Biochemist: The target is gamma-glutamylcyclotransferase from Tetranychidae: MSQNTIRYFCYGSNLLSDRIHVRLKSATVISNGTLDDYKLTFSGYSKLWKGATANIIPHQGSKVIGVIWSITYKDLEQLNLQEDGYRLIAVNINVDQGEVIECITYVQTNEEIQRGKDILGSQDGIPSTVYKGVIIKGAVEHKLPESYIEMIKTFKAIENVDCELAHLV

The starting nanobody, numbered sequentially, is: EVQLVESGGGLVQPGGSLRLSCAASGRTFSDYVFGWFRQAPGQEREFVALILADNGFTDYSDSAKGRFTISRDNAKNTVYLQMNSLKPEDTGVYFCAAQKNGGRFKFYWGQGTQVTVSS

Structure prediction before any mutation:
Amino acid sequence: MSQNTIRYFCYGSNLLSDRIHVRLKSATVISNGTLDDYKLTFSGYSKLWKGATANIIPHQGSKVIGVIWSITYKDLEQLNLQEDGYRLIAVNINVDQGEVIECITYVQTNEEIQRGKDILGSQDGIPSTVYKGVIIKGAVEHKLPESYIEMIKTFKAIENVDCELAHLV
Amino acid sequence: EVQLVESGGGLVQPGGSLRLSCAASGRTFSDYVFGWFRQAPGQEREFVALILADNGFTDYSDSAKGRFTISRDNAKNTVYLQMNSLKPEDTGVYFCAAQKNGGRFKFYWGQGTQVTVSS
């Protein structure tokens, strides 16, 4: 049996199983996890989601909480198609009992961040209601800490967008 | 766009070593994620090793871990696969693949180099 899998830490729309399995049919959960000294933000622009999308930036003292998926190389190819405007980095994710798992994850390029400013103008950094809802639904599905979910709910959202993925929420 | 040319394959006895090279030409080498894949006759292409653009993160298939090492030399625009303790089941065509990190998600593939591990 081939052992062609890699650990992928997600903090955005791929928290929701119904979303990640659209392209990554064989993705399975390894664990919830915490990335220290990063913070969740929104930037860039997605035509699909009609707003800014999730990003993480270095920020001492902050944390990003998400899910570690086991994905195949075939899944990674599909994920790269989904993640236009993002680049891969490696991160160390804290899991239960003090364990650390090295994972790949996505961060937006500087070009994508600027593209978001150019497209969204005064709405820069604001996700759509549908996109934010997908993230929250995924966080609830995996039982991320309630305080973290409440923090996500405080982000402003662009209302009344015509998004093809509205059925996920 | 990037063009990839593999070299260094050949016939080797079990327990031997080979170093594969993947010369990359085209746009900025340092922005690319590289991987090695292999394909035995009648089988699907399988993952062997990955090296990210940032900070040299590497990952390996279970069959490669401990025996193979992927590396990159940005000054020479070359990716390497050092293969030690070769086994007959390592036989196949080895392909270098590249994907621009953060750009459009097209994989660029080399033509492949044959590795044969046989007595």

Structural biologist: All structures and effects here come from computation, with no experimental measurement.

Biochemist: The first candidate changes the nanobody's F to G at position 105, in CDR3. What happens?

Structural biologist: The change is predicted to be harmless, with no real gain. The phenylalanine only grazes the target's L81, and glycine grazes N80 and L81, so the ring seems to contribute little. The starting design remains the incumbent.

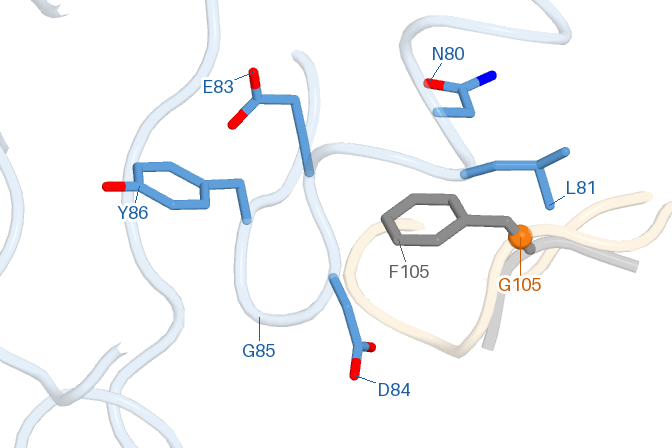
F to G at position 105 near the target's N80 and L81, with the old side chain gray, the new one orange and target residues blue. Only one of the repeated predictions is pictured each time, with dashes for its possible hydrogen bonds; the text counts only contacts that most of the models share.

Biochemist: What about N to Y at position 101, also in CDR3?

Structural biologist: That comes out behind in the prediction. The asparagine rests against the target's R87 and L88 and hydrogen-bonds to the L88 backbone. Tyrosine yields no reliable model of the complex, perhaps because its ring cannot replace a small amide there.

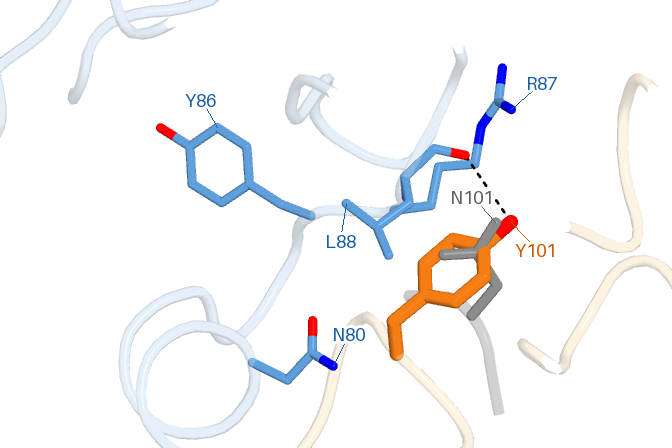
N to Y at position 101, with the target's R87 and L88.

Biochemist: And L to A at position 52, in CDR2?

Structural biologist: The calculation disfavors it. Leucine lies against L88 and I89 on a target strand. With alanine the binder's placement becomes uncertain, plausibly because a methyl group covers too little of that hydrophobic surface.

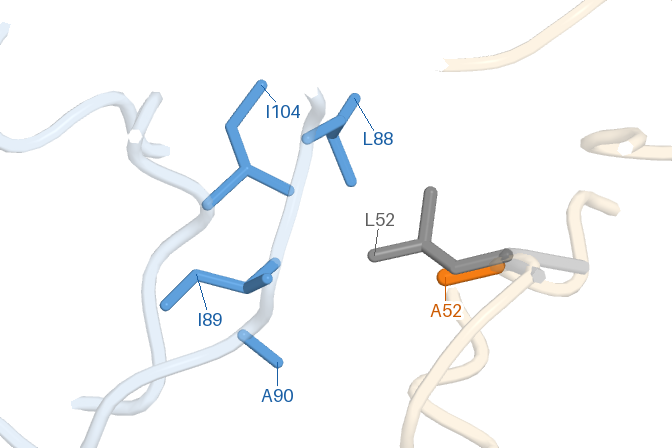
L to A at position 52, with the target's L88 and I89.

Biochemist: How does D to G at position 54, in the same loop, fare?

Structural biologist: It scores level with the incumbent, which stays. The aspartate forms a salt bridge with the target's R87 and touches I89, while glycine keeps no lasting contact. The charge pair appears dispensable, as those exposed to water often are.

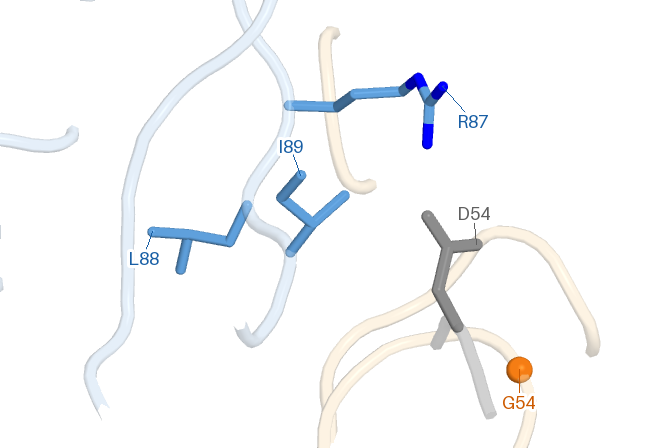
D to G at position 54, with the target's R87 and I89.

Biochemist: What does F to I at position 105 do?

Structural biologist: It makes no real difference to the prediction and is not kept. Like phenylalanine, isoleucine just brushes the target's L81. The binder's F57 picks up a contact with the target's I6, without evident benefit.

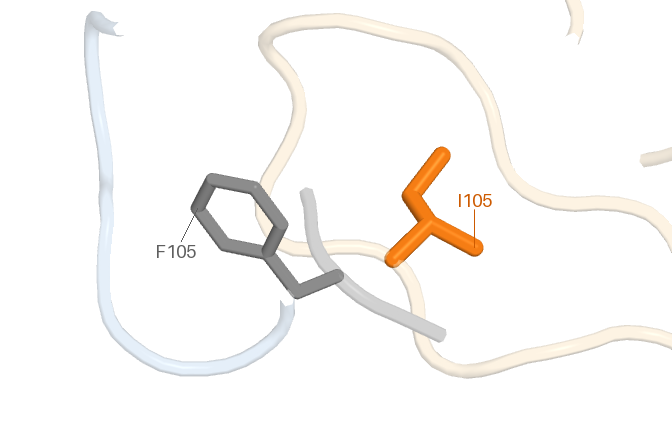
F to I at position 105, the old binder overlaid on the new pose, with no target residue near enough to draw.

Biochemist: Next is F to L at position 57, in CDR2.

Structural biologist: This is a poorer predicted binder. The ring lies across the target's A90, E102 and I104, and leucine leaves the complex without a dependable arrangement. I infer that this patch needs a broad, flat face as well as hydrophobicity.

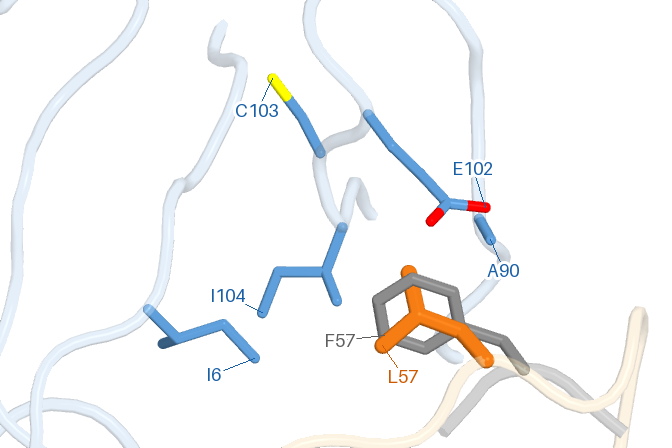
F to L at position 57, with the target's A90, E102 and I104.

Biochemist: And D to N at position 54?

Structural biologist: The calculation has no preference, so aspartate stays. The neutral amide gives up the target's R87 and I89 and finds no regular partner. As with glycine, losing the salt bridge costs little.

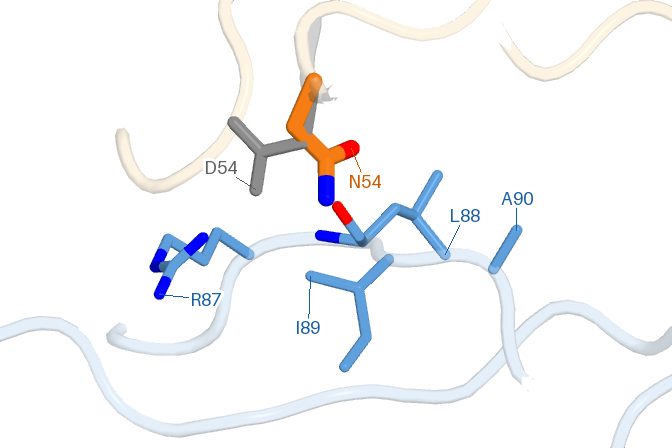
D to N at position 54, with the target's R87 and I89.

Biochemist: What about D to E at position 59, in the framework?

Structural biologist: It is predicted to be harmless but no improvement, and is not adopted. Either acid touches the target's I6. Elsewhere, the binder's Q99 stops resting against the target's N80, and its G102 loses a backbone hydrogen bond to Y86. The contacts don't explain why that goes unpenalized.

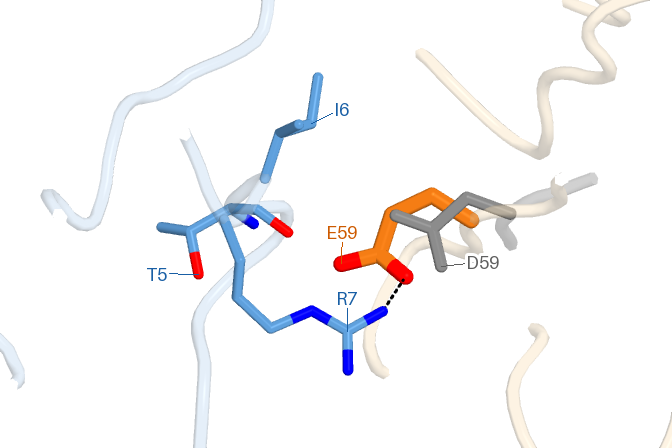
D to E at position 59, with the target's T5, I6 and R7.

Biochemist: How about K to G at position 106, in CDR3?

Structural biologist: That comes out ahead in the prediction and becomes the incumbent. Lysine has no consistent partner, whereas glycine lightly touches E77 and L81 on a target helix. Such faint contacts hardly explain the gain. Dropping the side chain may let the loop bend or settle nearer the helix.

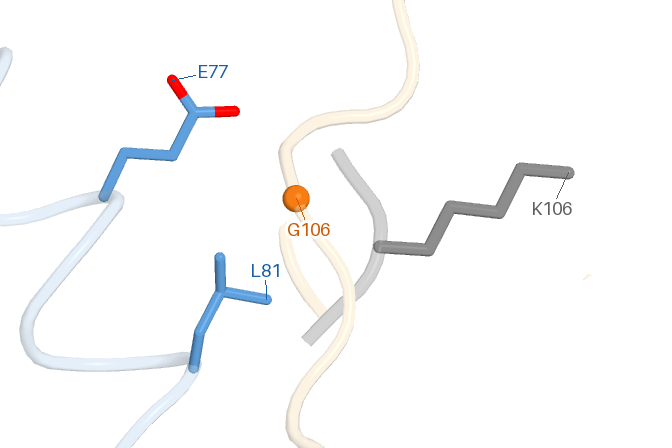
K to G at position 106, with the target's E77 and L81.

Biochemist: On that background, what does R to G at position 104 of CDR3 do?

Structural biologist: The calculation favors it, and the incumbent now carries both glycines. The arginine lies against the target's L81 and D84, forming a salt bridge with D84. Glycine instead makes a backbone-to-backbone hydrogen bond with N80, and the binder's G103 gains one with the target's Y86. A close main-chain fit seems worth more here than a charge pair on a long, mobile side chain.

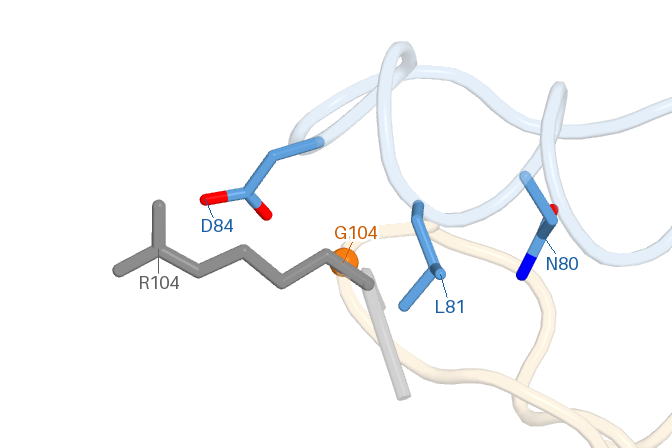
R to G at position 104, with the target's N80, L81 and D84.

Biochemist: And G to K at position 106, restoring the lysine?

Structural biologist: It scores far below the incumbent. Glycine's light touch on the target's E77 and L81 goes, and lysine finds no stable partner. The binder's G104 and F105 lose their backbone hydrogen bonds to N80, and F107 loses its bond to E77. New contacts with the target's N4, Y73 and L88 evidently do not compensate.

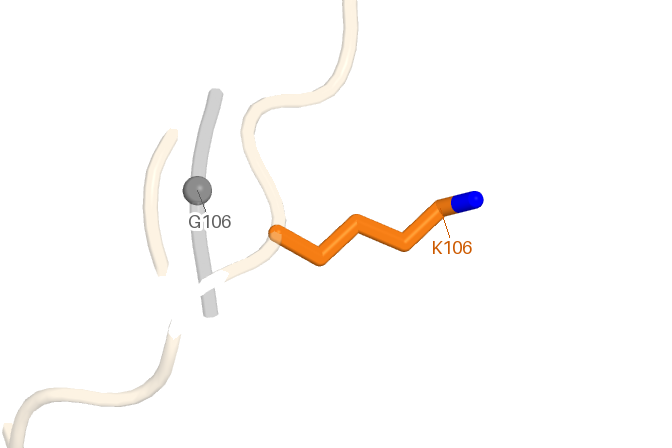
G to K at position 106, the old binder overlaid on the new pose, with no target residue within drawing range.

Biochemist: What about G to I at position 106?

Structural biologist: That is a much poorer predicted binder. Isoleucine makes no sustained contact, and the binder's G103, G104 and F105 lose their backbone bonds to the target's Y86 and N80. Since isoleucine is neutral, charge alone is unlikely to explain the lysine result.

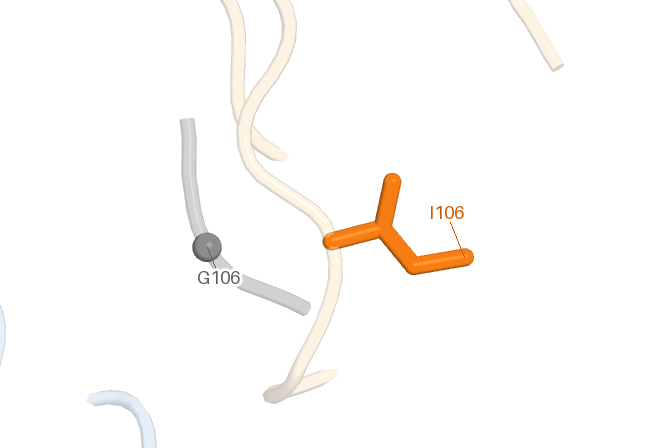
G to I at position 106, the old binder overlaid on the new pose, with no target residue close enough to show.

Biochemist: And G to N at position 106?

Structural biologist: The calculation strongly disfavors it. Asparagine engages nothing consistently, and the neighboring F107 loses its backbone bond to the target's E77. Even a modest polar side chain appears to disturb the loop.

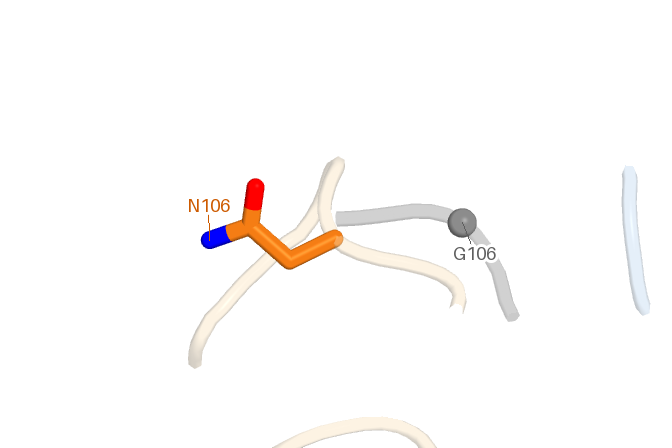
G to N at position 106, the old binder overlaid on the new pose, with no target residue near enough to appear.

Biochemist: How does N to G at position 55, in CDR2, compare?

Structural biologist: It comes out about even in the prediction, so the incumbent stands. Neither residue holds a contact with the target, and glycine brings no apparent advantage in this part of the binder.

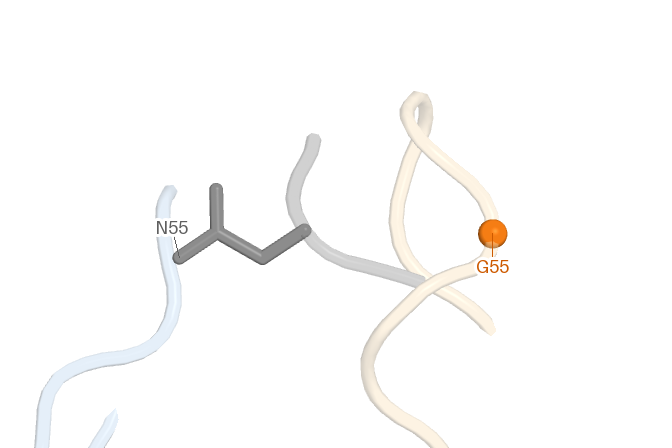
N to G at position 55, the old binder overlaid on the new pose, with no target residue close enough to draw.

Biochemist: What happens with G to L at position 106?

Structural biologist: The change is predicted to be very harmful. Leucine finds no lasting partner. The binder's F105 now leans on the target's L81, but the backbone bonds from G103, G104 and F105 to Y86 and N80 disappear. Charged, polar and hydrophobic replacements all do badly, suggesting that the loop needs glycine's smallness or its unusual backbone freedom.

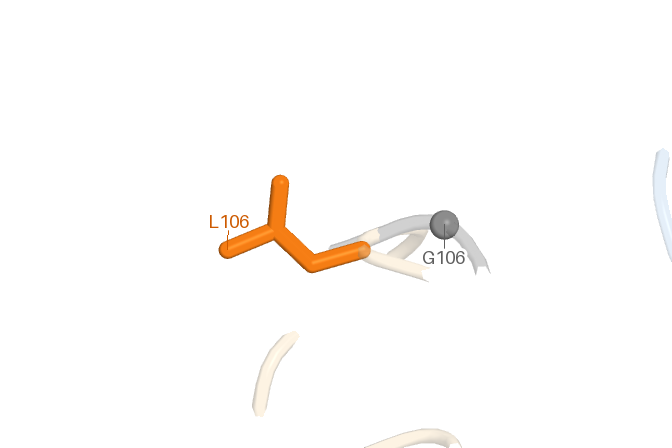
G to L at position 106, the old binder overlaid on the new pose, with no target residue in range.

Biochemist: And F to Y at position 57?

Structural biologist: It scores alongside the incumbent, so phenylalanine stays. Tyrosine covers the same target residues, A90, E102 and I104. Together with the leucine result, that suggests the aromatic ring matters and the hydroxyl adds little.

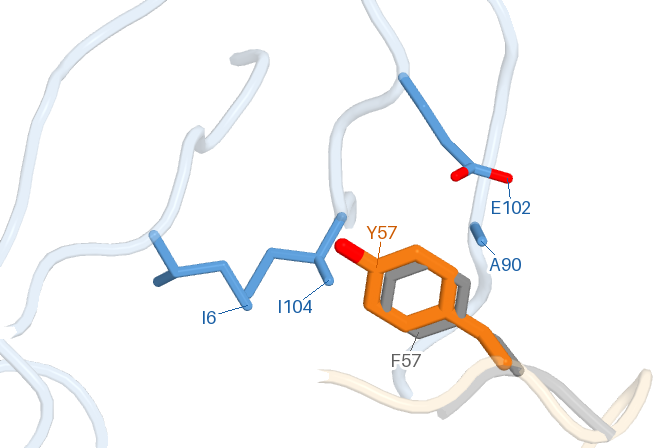
F to Y at position 57, with the target's A90, E102 and I104.

Biochemist: What about Q to L at position 99, in CDR3?

Structural biologist: It comes out far ahead in the prediction and becomes the incumbent. Glutamine hydrogen-bonds to the target's N80 in the starting design, but by now merely rests against it. Leucine keeps that contact and also reaches the target's L76. The likely gain is nonpolar contact with the helix in place of an underused amide.

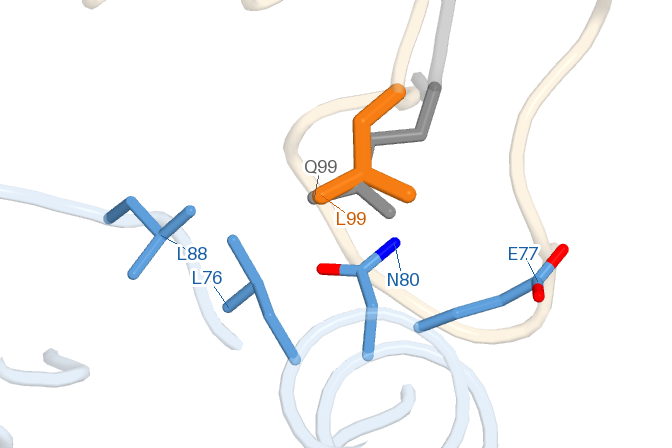
Q to L at position 99, with the target's L76 and N80.

Biochemist: And N to L at position 101?

Structural biologist: That is predicted to be very harmful. Both residues touch the target's R87, but leucine loses the hydrogen bond to the L88 backbone. It is close to asparagine in size, so the missing amide is the likely cause, which also fits the tyrosine result.

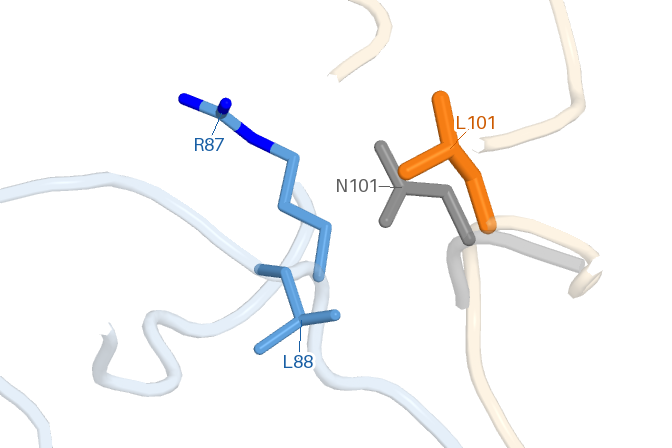
N to L at position 101, with the target's R87 and L88.

Biochemist: Which design is best overall?

Structural biologist: The one combining K to G at position 106, R to G at position 104 and Q to L at position 99. It is a far better predicted binder than the start, with a confidently modelled interface. Its sequence is: EVQLVESGGGLVQPGGSLRLSCAASGRTFSDYVFGWFRQAPGQEREFVALILADNGFTDYSDSAKGRFTISRDNAKNTVYLQMNSLKPEDTGVYFCAALKNGGGFGFYWGQGTQVTVSS

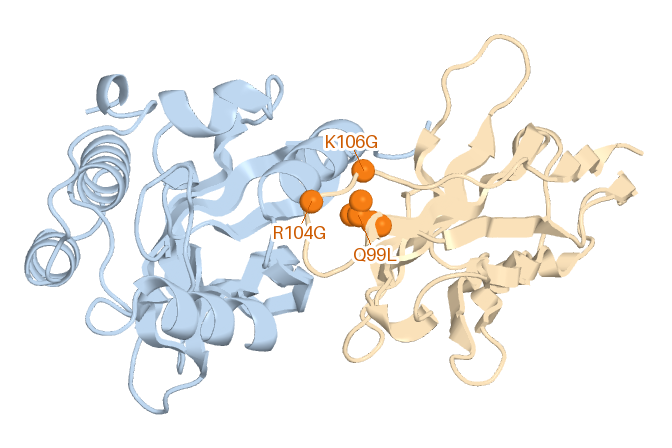
The final complex, with the target pale blue, the binder pale orange and side chains that differ from the start as orange spheres.

Biochemist: So what does this target want from a binder?

Structural biologist: The predictions favor a CDR3 that brings its backbone close to the target's E77, N80, G85 and Y86. That means glycine at binder positions 104 and 106, with leucine at 99 against the target's L76 and asparagine at 101 bonding to the L88 backbone.

In CDR2, they favor leucine at 52 over the target's L88, I89 and A90, and an aromatic ring at 57 over A90, E102 and I104. The binder's F37, F47, L50 and D59 also meet the target's Y73, although only position 59 is tested, in an earlier design. Positions 54, 55, 59 and 105 tolerate the changes tried.

The calculations argue against adding a side chain at 106, trimming 52 to alanine, removing the ring at 57 or giving up the amide at 101. Neither salt bridge tested looks essential, so preserving one should take second place to backbone hydrogen bonds and well-fitted nonpolar contacts.